# Minibinder variants against a HEAT repeat domain-containing protein

Target, a HEAT repeat domain-containing protein from Anaerolineae bacterium: MPQATMNKDIHALMIDLDDKDIKVRQRARQTLTAIGPPAVPQLINALYDPRDQIRWQSALILGHIGDGAAAPALVKILEDEALEVRWRAAESLAELECQALVPLLRALIHHPESPWLREGAHHALRILIIKSDLGELIKPILKAFDAIEPTITIPIAAATALQKLNQRDAQNVKY

Starting minibinder: VSLTERIKQKLAERRAQTGYASLVELLADMLFDDDDDDDGDPEERRAAVREVFQEVYDAEQRELR

The two are predicted to dock like this:
């Protein structure tokens, strides 16, 4: 039974996210955010917790930490059964900024038929468009959401954007 | 004053107090971080919070269309 490690400290804080006392839960969120990337693996695992409040808090903290390793899992959570979890995941993906783009684009290419994924990705991309460099990349995708057949136009626009990102990736930009 | 209206009033008060917390964060805090000021059925309170959450979400989706 190992004890007194960073993983043990993070594990105890994850348990505190379910504490009955709101101040304990809030302190645990703040502490996990301050720990940063070392907490990300356990927070990603908690995105699949059967309790919606744990999934929501994990999505929130992952967005605040800002580690792009969480982006693929957060994209999957855009299809969560709970609206509040889906919405939090979309906002957390936006907080990951450029790190969220490749996972979002891949999901839009491969699952164009998913209404919840489209809604969540749309929300995240509207926030992301604020950045000037990302704005030029993202604007054609947002236009595809407004088209007559978005299930066709969105994957095409997403694939074009991914092609442009792959060209930038060959120049040492990672997503 | 309905439970839903009391929840909307609390949301407005908390938003004014925090200034920069997102609407989603404030609503989720109300859903999961129970407020002991309300003496009603906890399940009824959670349902009312989800109703407000849905209204805000639907309004945002209409603006995005």
């Amino acid at each position: 039974m190992p004890q007194a490690t960073m993983n043990k400290d993070i594990h105890a804080l994850m348990i505190d996210l379910d504490d009955k006392d709101i101040k304990v839960r809030q302190r645990a969120r703040q502490t996990l955010t301050a720990i940063g990337p070392p907490a990300v693996p356990q927070l990603i695992n908690a995105l699949y917790d059967p309790r919606d409040q744990i999934r929501w808090q994990s999505a929130l903290i992952l967005g605040h930490i800002g580690d792009g390793a969480a982006a693929p899992a957060l994209v999957k959570i855009l299809e969560d059964e709970a609206l509040e979890v889906r919405w939090r995941a979309a906002e957390s993906l936006a907080e990951l900024e450029c790190q969220a783009l490749v996972p979002l684009l891949r999901a839009l290419i491969h699952h164009p038929e998913s209404p919840w994924l489209r809604e969540g990705a749309h929300h995240a991309l509207r926030i992301l468009i604020i950045k000037s460099d990302l704005g030029e990349l993202i604007k054609p995708i947002l236009k595809a959401f407004d088209a007559i057949e978005p299930t066709i136009t969105i994957p095409i626009a997403a694939a074009t954007a991914l092609q442009k990102l792959n060209q930038r990736d060959a120049q040492n930009v990672k997503y | 004053v309905s439970l839903t209206e009391r929840i909307k009033q609390k949301l407005a008060e908390r938003r004014a107090q925090t200034g920069y917390a997102s609407l989603v964060e404030l609503l989720a805090d109300m859903l999961f971080d129970d407020d002991d000021d309300d003496d009603g059925d906890p399940e009824e309170r959670r349902a009312a919070v989800r109703e407000v959450f849905q209204e805000v979400y639907d309004a945002e989706q209409r603006e995005l269309r």

All structures and binding effects described here are computational predictions, not measurements.

## Design 1: F32D

F32D replaces a binder helix 2 phenylalanine that lies against target D52, Q53, W56 and E84 and makes a backbone hydrogen bond with target R25. Predicted binding is weaker, so the starting sequence remains the parent. The variant has no reliable binding pose, probably because aspartate removes a broad nonpolar surface and brings negative charge toward two acidic target residues.

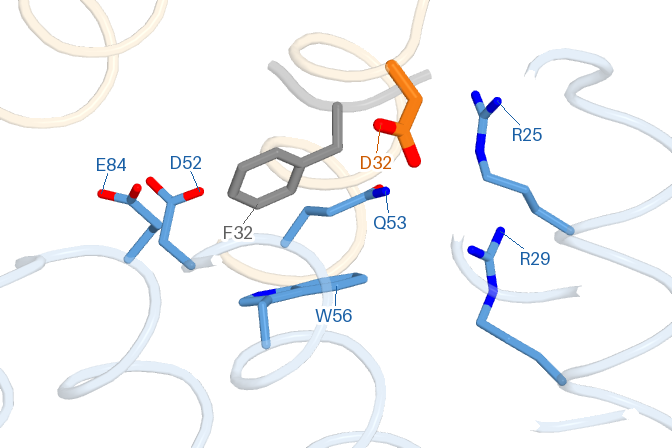
F32D overlaid on the parent pose, with the old side chain in gray, the new one in orange and target R25, D52, Q53, W56 and E84 in blue. Dashes in these pictures mark polar contacts in a single prediction; only those that persist from model to model count as bonds in the text.

## Design 2: V24S

In binder helix 2, V24S changes a valine resting on target W87. The design ranks better and becomes the parent sequence. Serine keeps that contact and adds a hydrogen bond to target E91, suggesting that a small hydroxyl suits this spot between ring and carboxylate. Binder Q61 also gains hydrogen bonds to target H123 and R126, while binder D33 loses its contacts with target I22, R25 and R29.

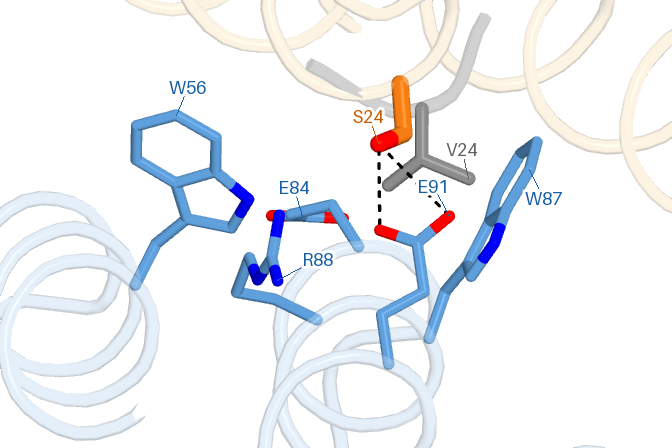
V24S with target W56, E84, W87, R88 and E91.

## Design 3: D33S

D33S alters a binder loop residue that now has no consistent target contact. The mutation is predicted to be neutral and is not retained. Serine likewise stays free of the target, so the charge here appears dispensable.

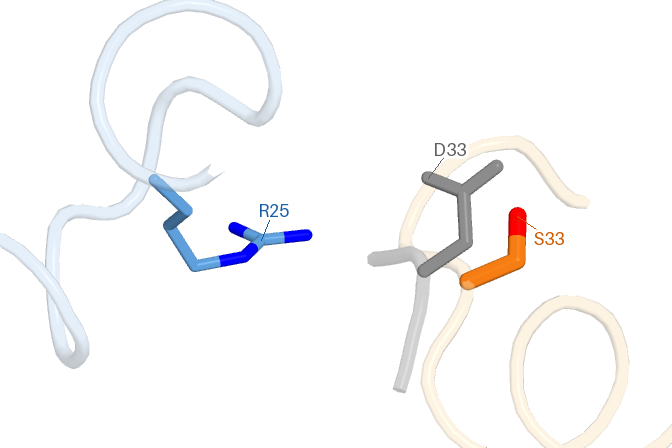
D33S beside target R25.

## Design 4: Y57K

Binder Y57, on helix 3, contacts target L83, W87, E119 and H123. Y57K is predicted to be deleterious and is discarded. Lysine still reaches target L83 and W87 and forms a salt bridge with target E119, but binder V56 and E60 leave target W87, and binder Q61 loses its hydrogen bond to target H123. The added charge pairing apparently cannot replace tyrosine's broad ring.

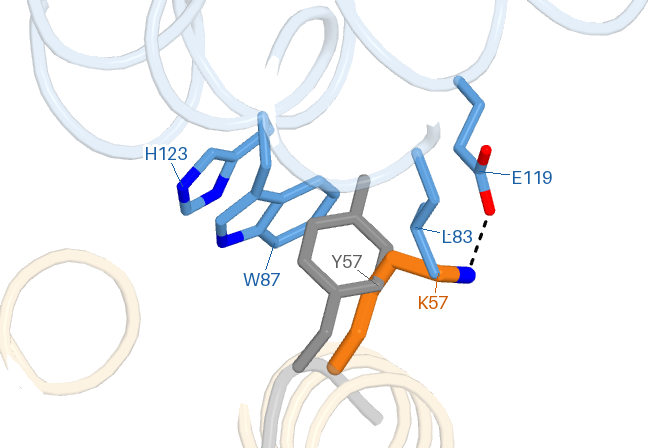
Y57K with target L83, W87, E119 and H123.

## Design 5: R50Y

R50Y replaces a binder helix 3 arginine that forms salt bridges with target D52 and E84. The variant is a poorer predicted binder, leaving the parent sequence unchanged. Tyrosine touches and hydrogen-bonds to target E84, but both salt bridges disappear. This acidic patch probably favors a positive charge.

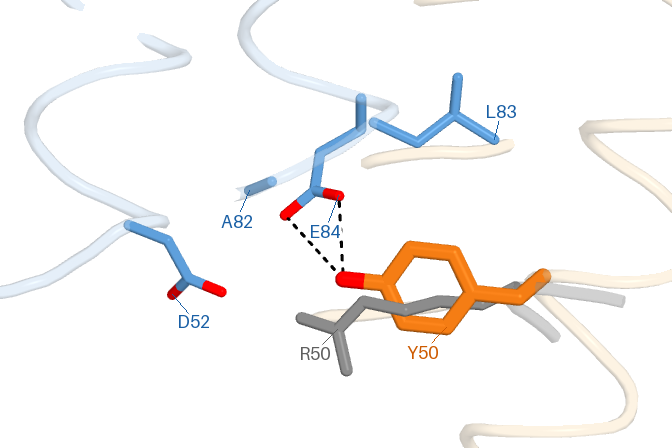
R50Y with target D52, A82, L83 and E84.

## Design 6: L31A

L31A shortens a binder helix 2 leucine that sits against target E84. Predicted binding is much weaker, and the mutation is dropped. No dependable pose emerges. The lost contact alone hardly explains so large an effect; leucine may also brace the binder's helices.

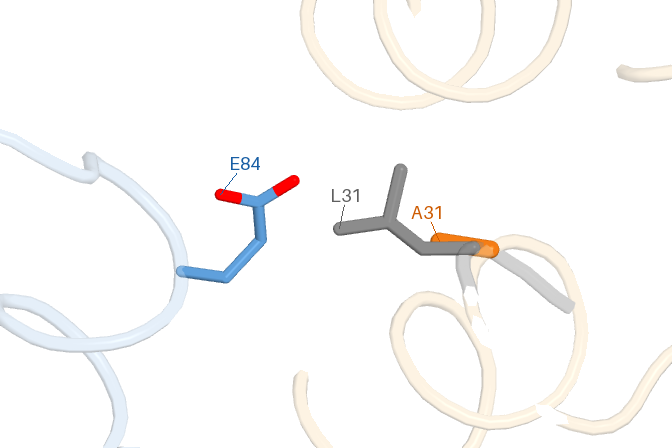
L31A beside target E84.

## Design 7: F32L

F32L exchanges the binder ring covering target D52, Q53 and W56 for an aliphatic side chain. It ranks worse and is not kept. Leucine touches target R25 and Q53 but misses D52 and W56, and new contacts elsewhere, including a salt bridge from binder D29 to target R25, do not compensate. Together with F32D, this suggests that the site needs phenylalanine's size and flat shape as well as its hydrophobicity.

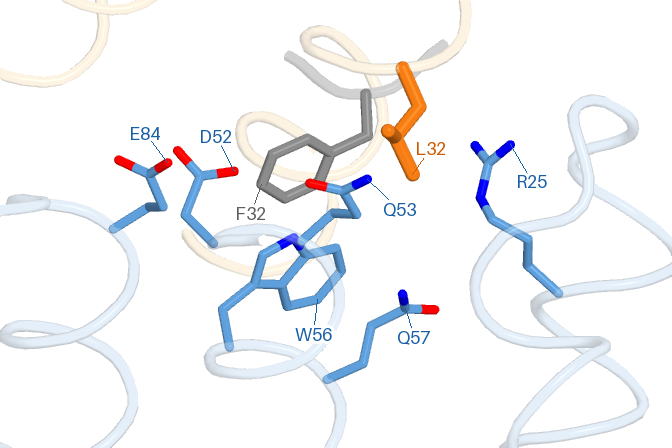
F32L with target R25, D52, Q53, W56, Q57 and E84.

## Design 8: V56A

V56A trims a binder helix 3 valine adjoining target W87. The ranking is essentially unchanged, and the parent sequence stands. Alanine still meets the tryptophan, and binder E60 gains contact with target H123. Valine's extra methyl groups seem to contribute little.

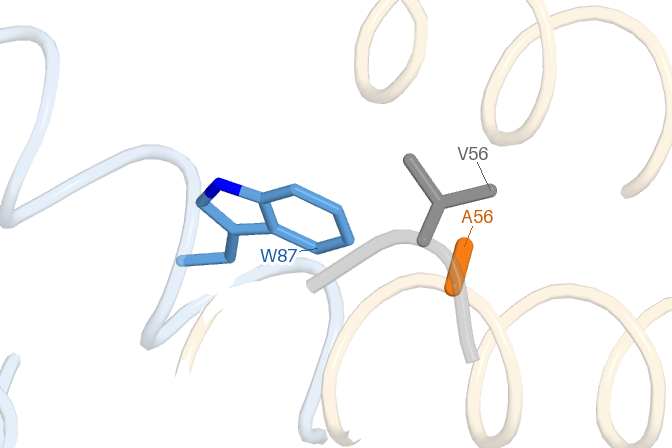
V56A beside target W87.

## Design 9: F53N

Binder F53, in helix 3, lies against target E84 and W87. F53N is predicted to be strongly deleterious and is rejected. The complex cannot be modelled with confidence, plausibly because a small polar amide is a poor cover for the target's tryptophan.

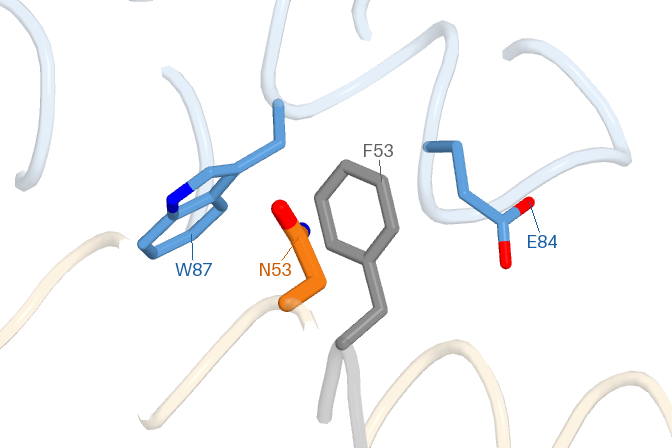
F53N with target E84 and W87.

## Design 10: E25D/L31F

E25D/L31F changes two binder helix 2 residues: E25, which contacts target W56, and L31, which contacts target E84. The pair ranks far worse, and neither mutation is kept. Its binding pose is uncertain. Phenylalanine may crowd the leucine site, and aspartate is less favorable in helices than glutamate, but their effects cannot be separated.

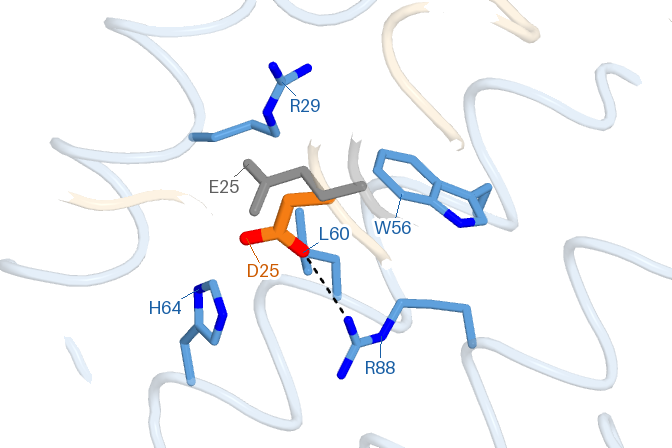
E25D with target R29, W56, L60, H64 and R88.

## Design 11: T18S/A28G

T18S/A28G alters binder T18, a helix 1 residue without persistent target contacts, and A28, which meets target W56 from helix 2. Predicted binding is stronger, and both mutations join V24S in the parent sequence. Binder S18 remains unengaged, while G28 only grazes target W56. Binder E25 shifts from target W56 to L60, and binder D33 regains target I22. Removing the methyl group at position 28 may let the helix settle more comfortably, although neither mutation is tested alone.

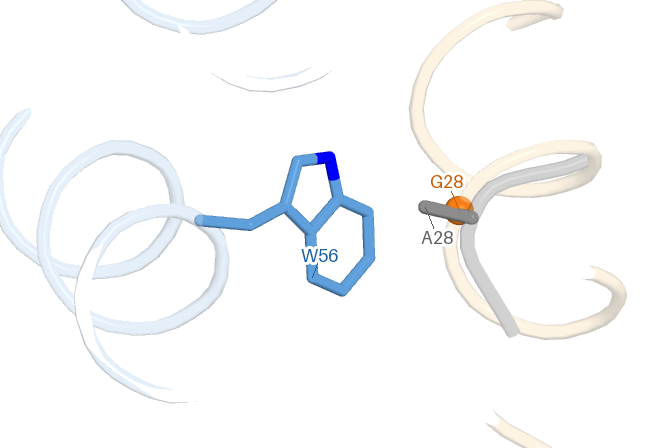
A28G beside target W56.

## Design 12: F53I

F53I puts a branched aliphatic residue in place of the binder ring contacting target E84 and W87. The design is a much better predicted binder and becomes the parent sequence. Isoleucine rests against target L83 and W87, a more uniformly nonpolar pair. Binder L23 now reaches target W87, and hydrogen bonds form from binder S22 to target R88 and from binder D29 to target Q26. Given the F53N result, a compact hydrophobic group seems to fit best, perhaps letting neighboring residues approach the target.

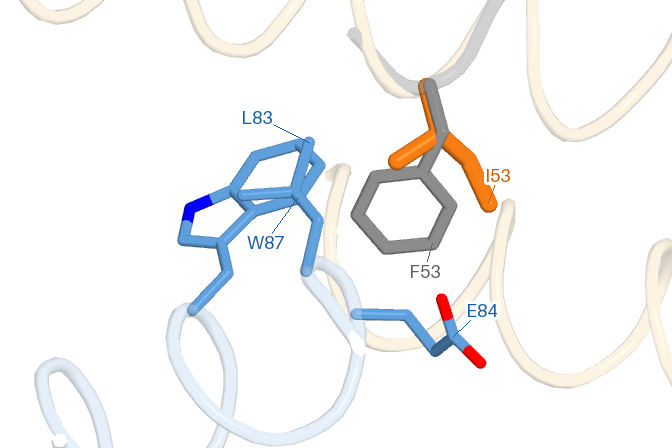
F53I with target L83, E84 and W87.

## Design 13: L31F/Y57H

L31F/Y57H changes the binder leucine beside target E84 and the tyrosine that contacts target L83 and W87 and hydrogen-bonds to target E119. Predicted binding is far weaker, so the parent sequence is retained. Both new residues keep the same neighbors, but the hydrogen bond to target E119 is lost, as are those from binder Q61 to target H123 and R126. Histidine may be too short, and L31F also features in the poorly ranked design 10, but neither can be singled out.

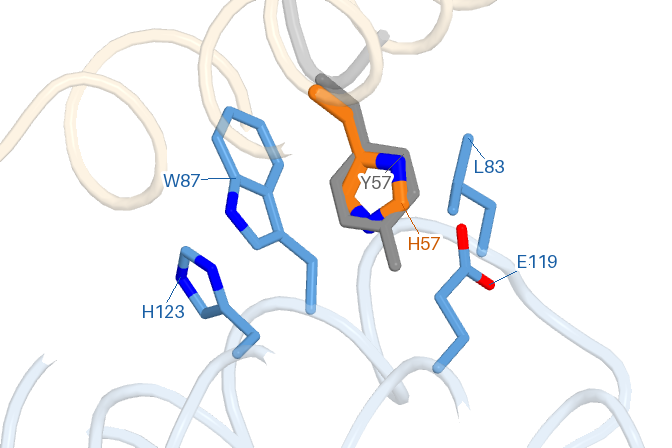
Y57H with target L83, W87, E119 and H123.

## Design 14: D29E/E60R

Binder D29, in helix 2, touches target I22, hydrogen-bonds to Q26 and forms a salt bridge with R29; binder E60, in helix 3, lies near the like-charged target E91. D29E/E60R is predicted to be neutral and is not adopted. Binder E29 only brushes target R29 and W56, and binder R60 only skims target E91, H123 and I127. Relieved repulsion and a new salt bridge from binder D33 to target R25 may offset the lost contacts.

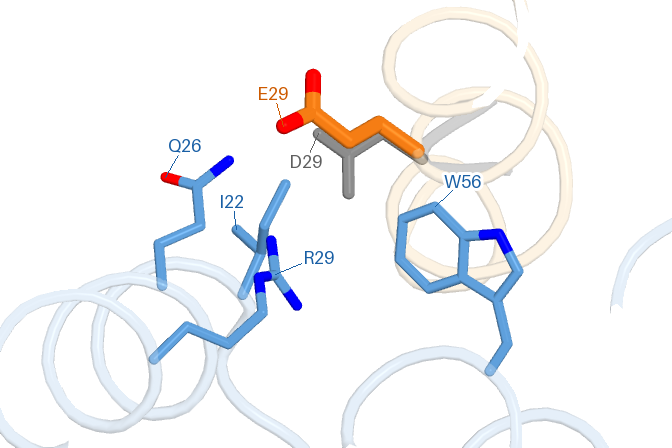
D29E with target I22, Q26, R29 and W56.

## Design 15: R50F/I53R

R50F/I53R replaces the binder arginine paired with target D52 and E84 and the isoleucine against target L83 and W87. The variant ranks far worse and is set aside. It adopts a different pose, with binder F50 against target L83, E84 and W87, and binder R53 forming a salt bridge with target E91 close to the like-charged R88. Exchanging the charged and nonpolar positions probably mismatches both original sites.

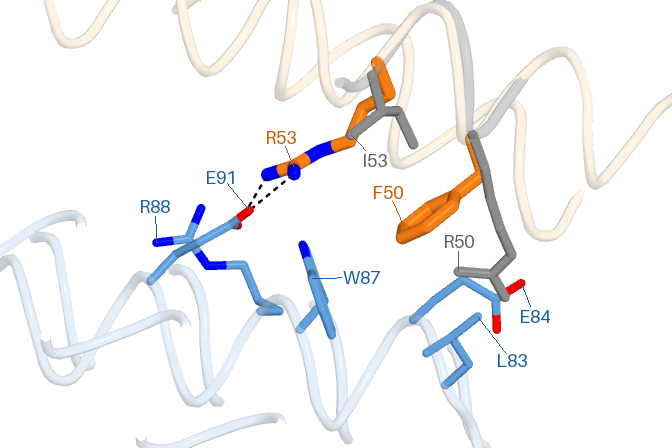
R50F/I53R with target L83, E84, W87, R88 and E91, the parent binder overlaid on the new pose.

## Design 16: E25K/R65A

E25K/R65A reverses the charge of binder E25, which touches target L60, and shortens the terminal R65, which is in marginal contact with target R126. Predicted binding is about the same, and neither mutation is carried forward. Both positions keep their contacts, suggesting that neither depends much on charge. Binder D29 loses its bonds to target Q26 and R29, while binder D33 gains salt bridges with target R25 and R29, possibly compensating.

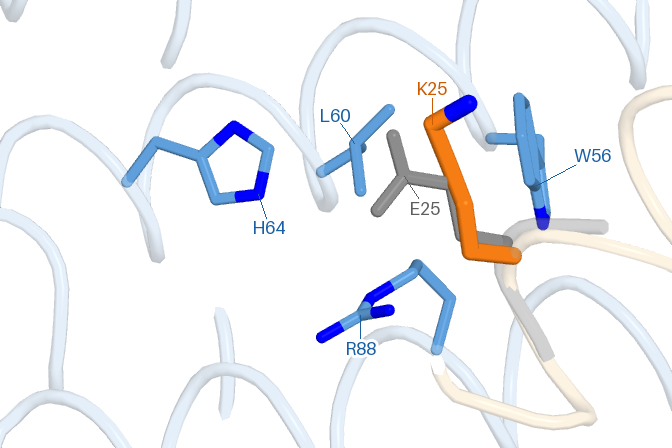
E25K with target W56, L60, H64 and R88.

## Design 17: G28Y

G28Y introduces a large ring where the binder's glycine only lightly meets target W56. The mutation is predicted to be strongly deleterious and is not retained. Tyrosine contacts target Q53, W56 and Q57, but binder F32 loses target D52 and W56, and binder S22 loses its hydrogen bond to target R88. The added bulk probably displaces more valuable interactions.

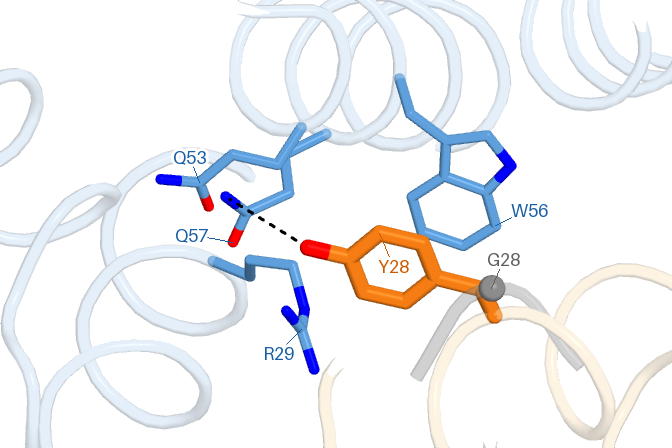
G28Y with target R29, Q53, W56 and Q57.

## Final sequence and target preferences

The best design overall is design 12, carrying T18S/V24S/A28G/F53I. It ranks far better than the starting sequence, and its interface is predicted with confidence.

Final sequence: VSLTERIKQKLAERRAQSGYASLSELLGDMLFDDDDDDDGDPEERRAAVREVIQEVYDAEQRELR

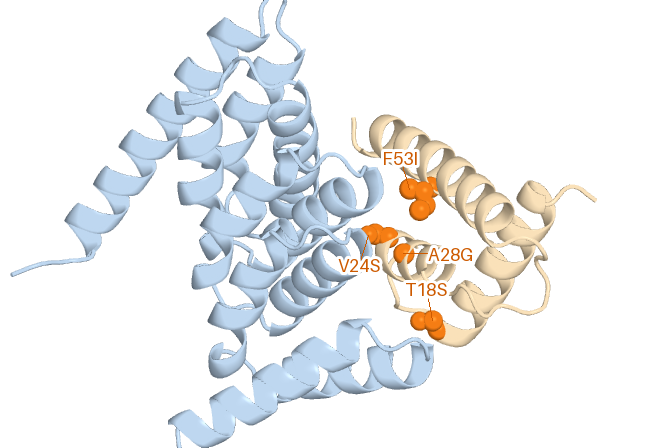
The final complex, with the target in pale blue, the binder in pale orange and side chains that differ from the start as orange spheres.

The predictions favor a binder whose helices 2 and 3 cover two target tryptophans. Around target W87 and L83, they favor compact, hydrophobic isoleucine at binder position 53 and tyrosine at 57, which also hydrogen-bonds to target E119. At target W56, they favor phenylalanine at binder position 32 and very little bulk at 28. Binder positions 31 and 50 do best with leucine beside target E84 and arginine bridging target D52 and E84, respectively, while serine is preferred to valine at 24.

The predictions disfavor polar replacements at binder positions 32 and 53, a large ring at 28, and loss of L31, R50 or Y57. Binder positions 33 and 56 tolerate the smaller residues tried, and the paired mutations D29E/E60R and E25K/R65A make little difference. New contacts are not expected to help when they displace the central ones.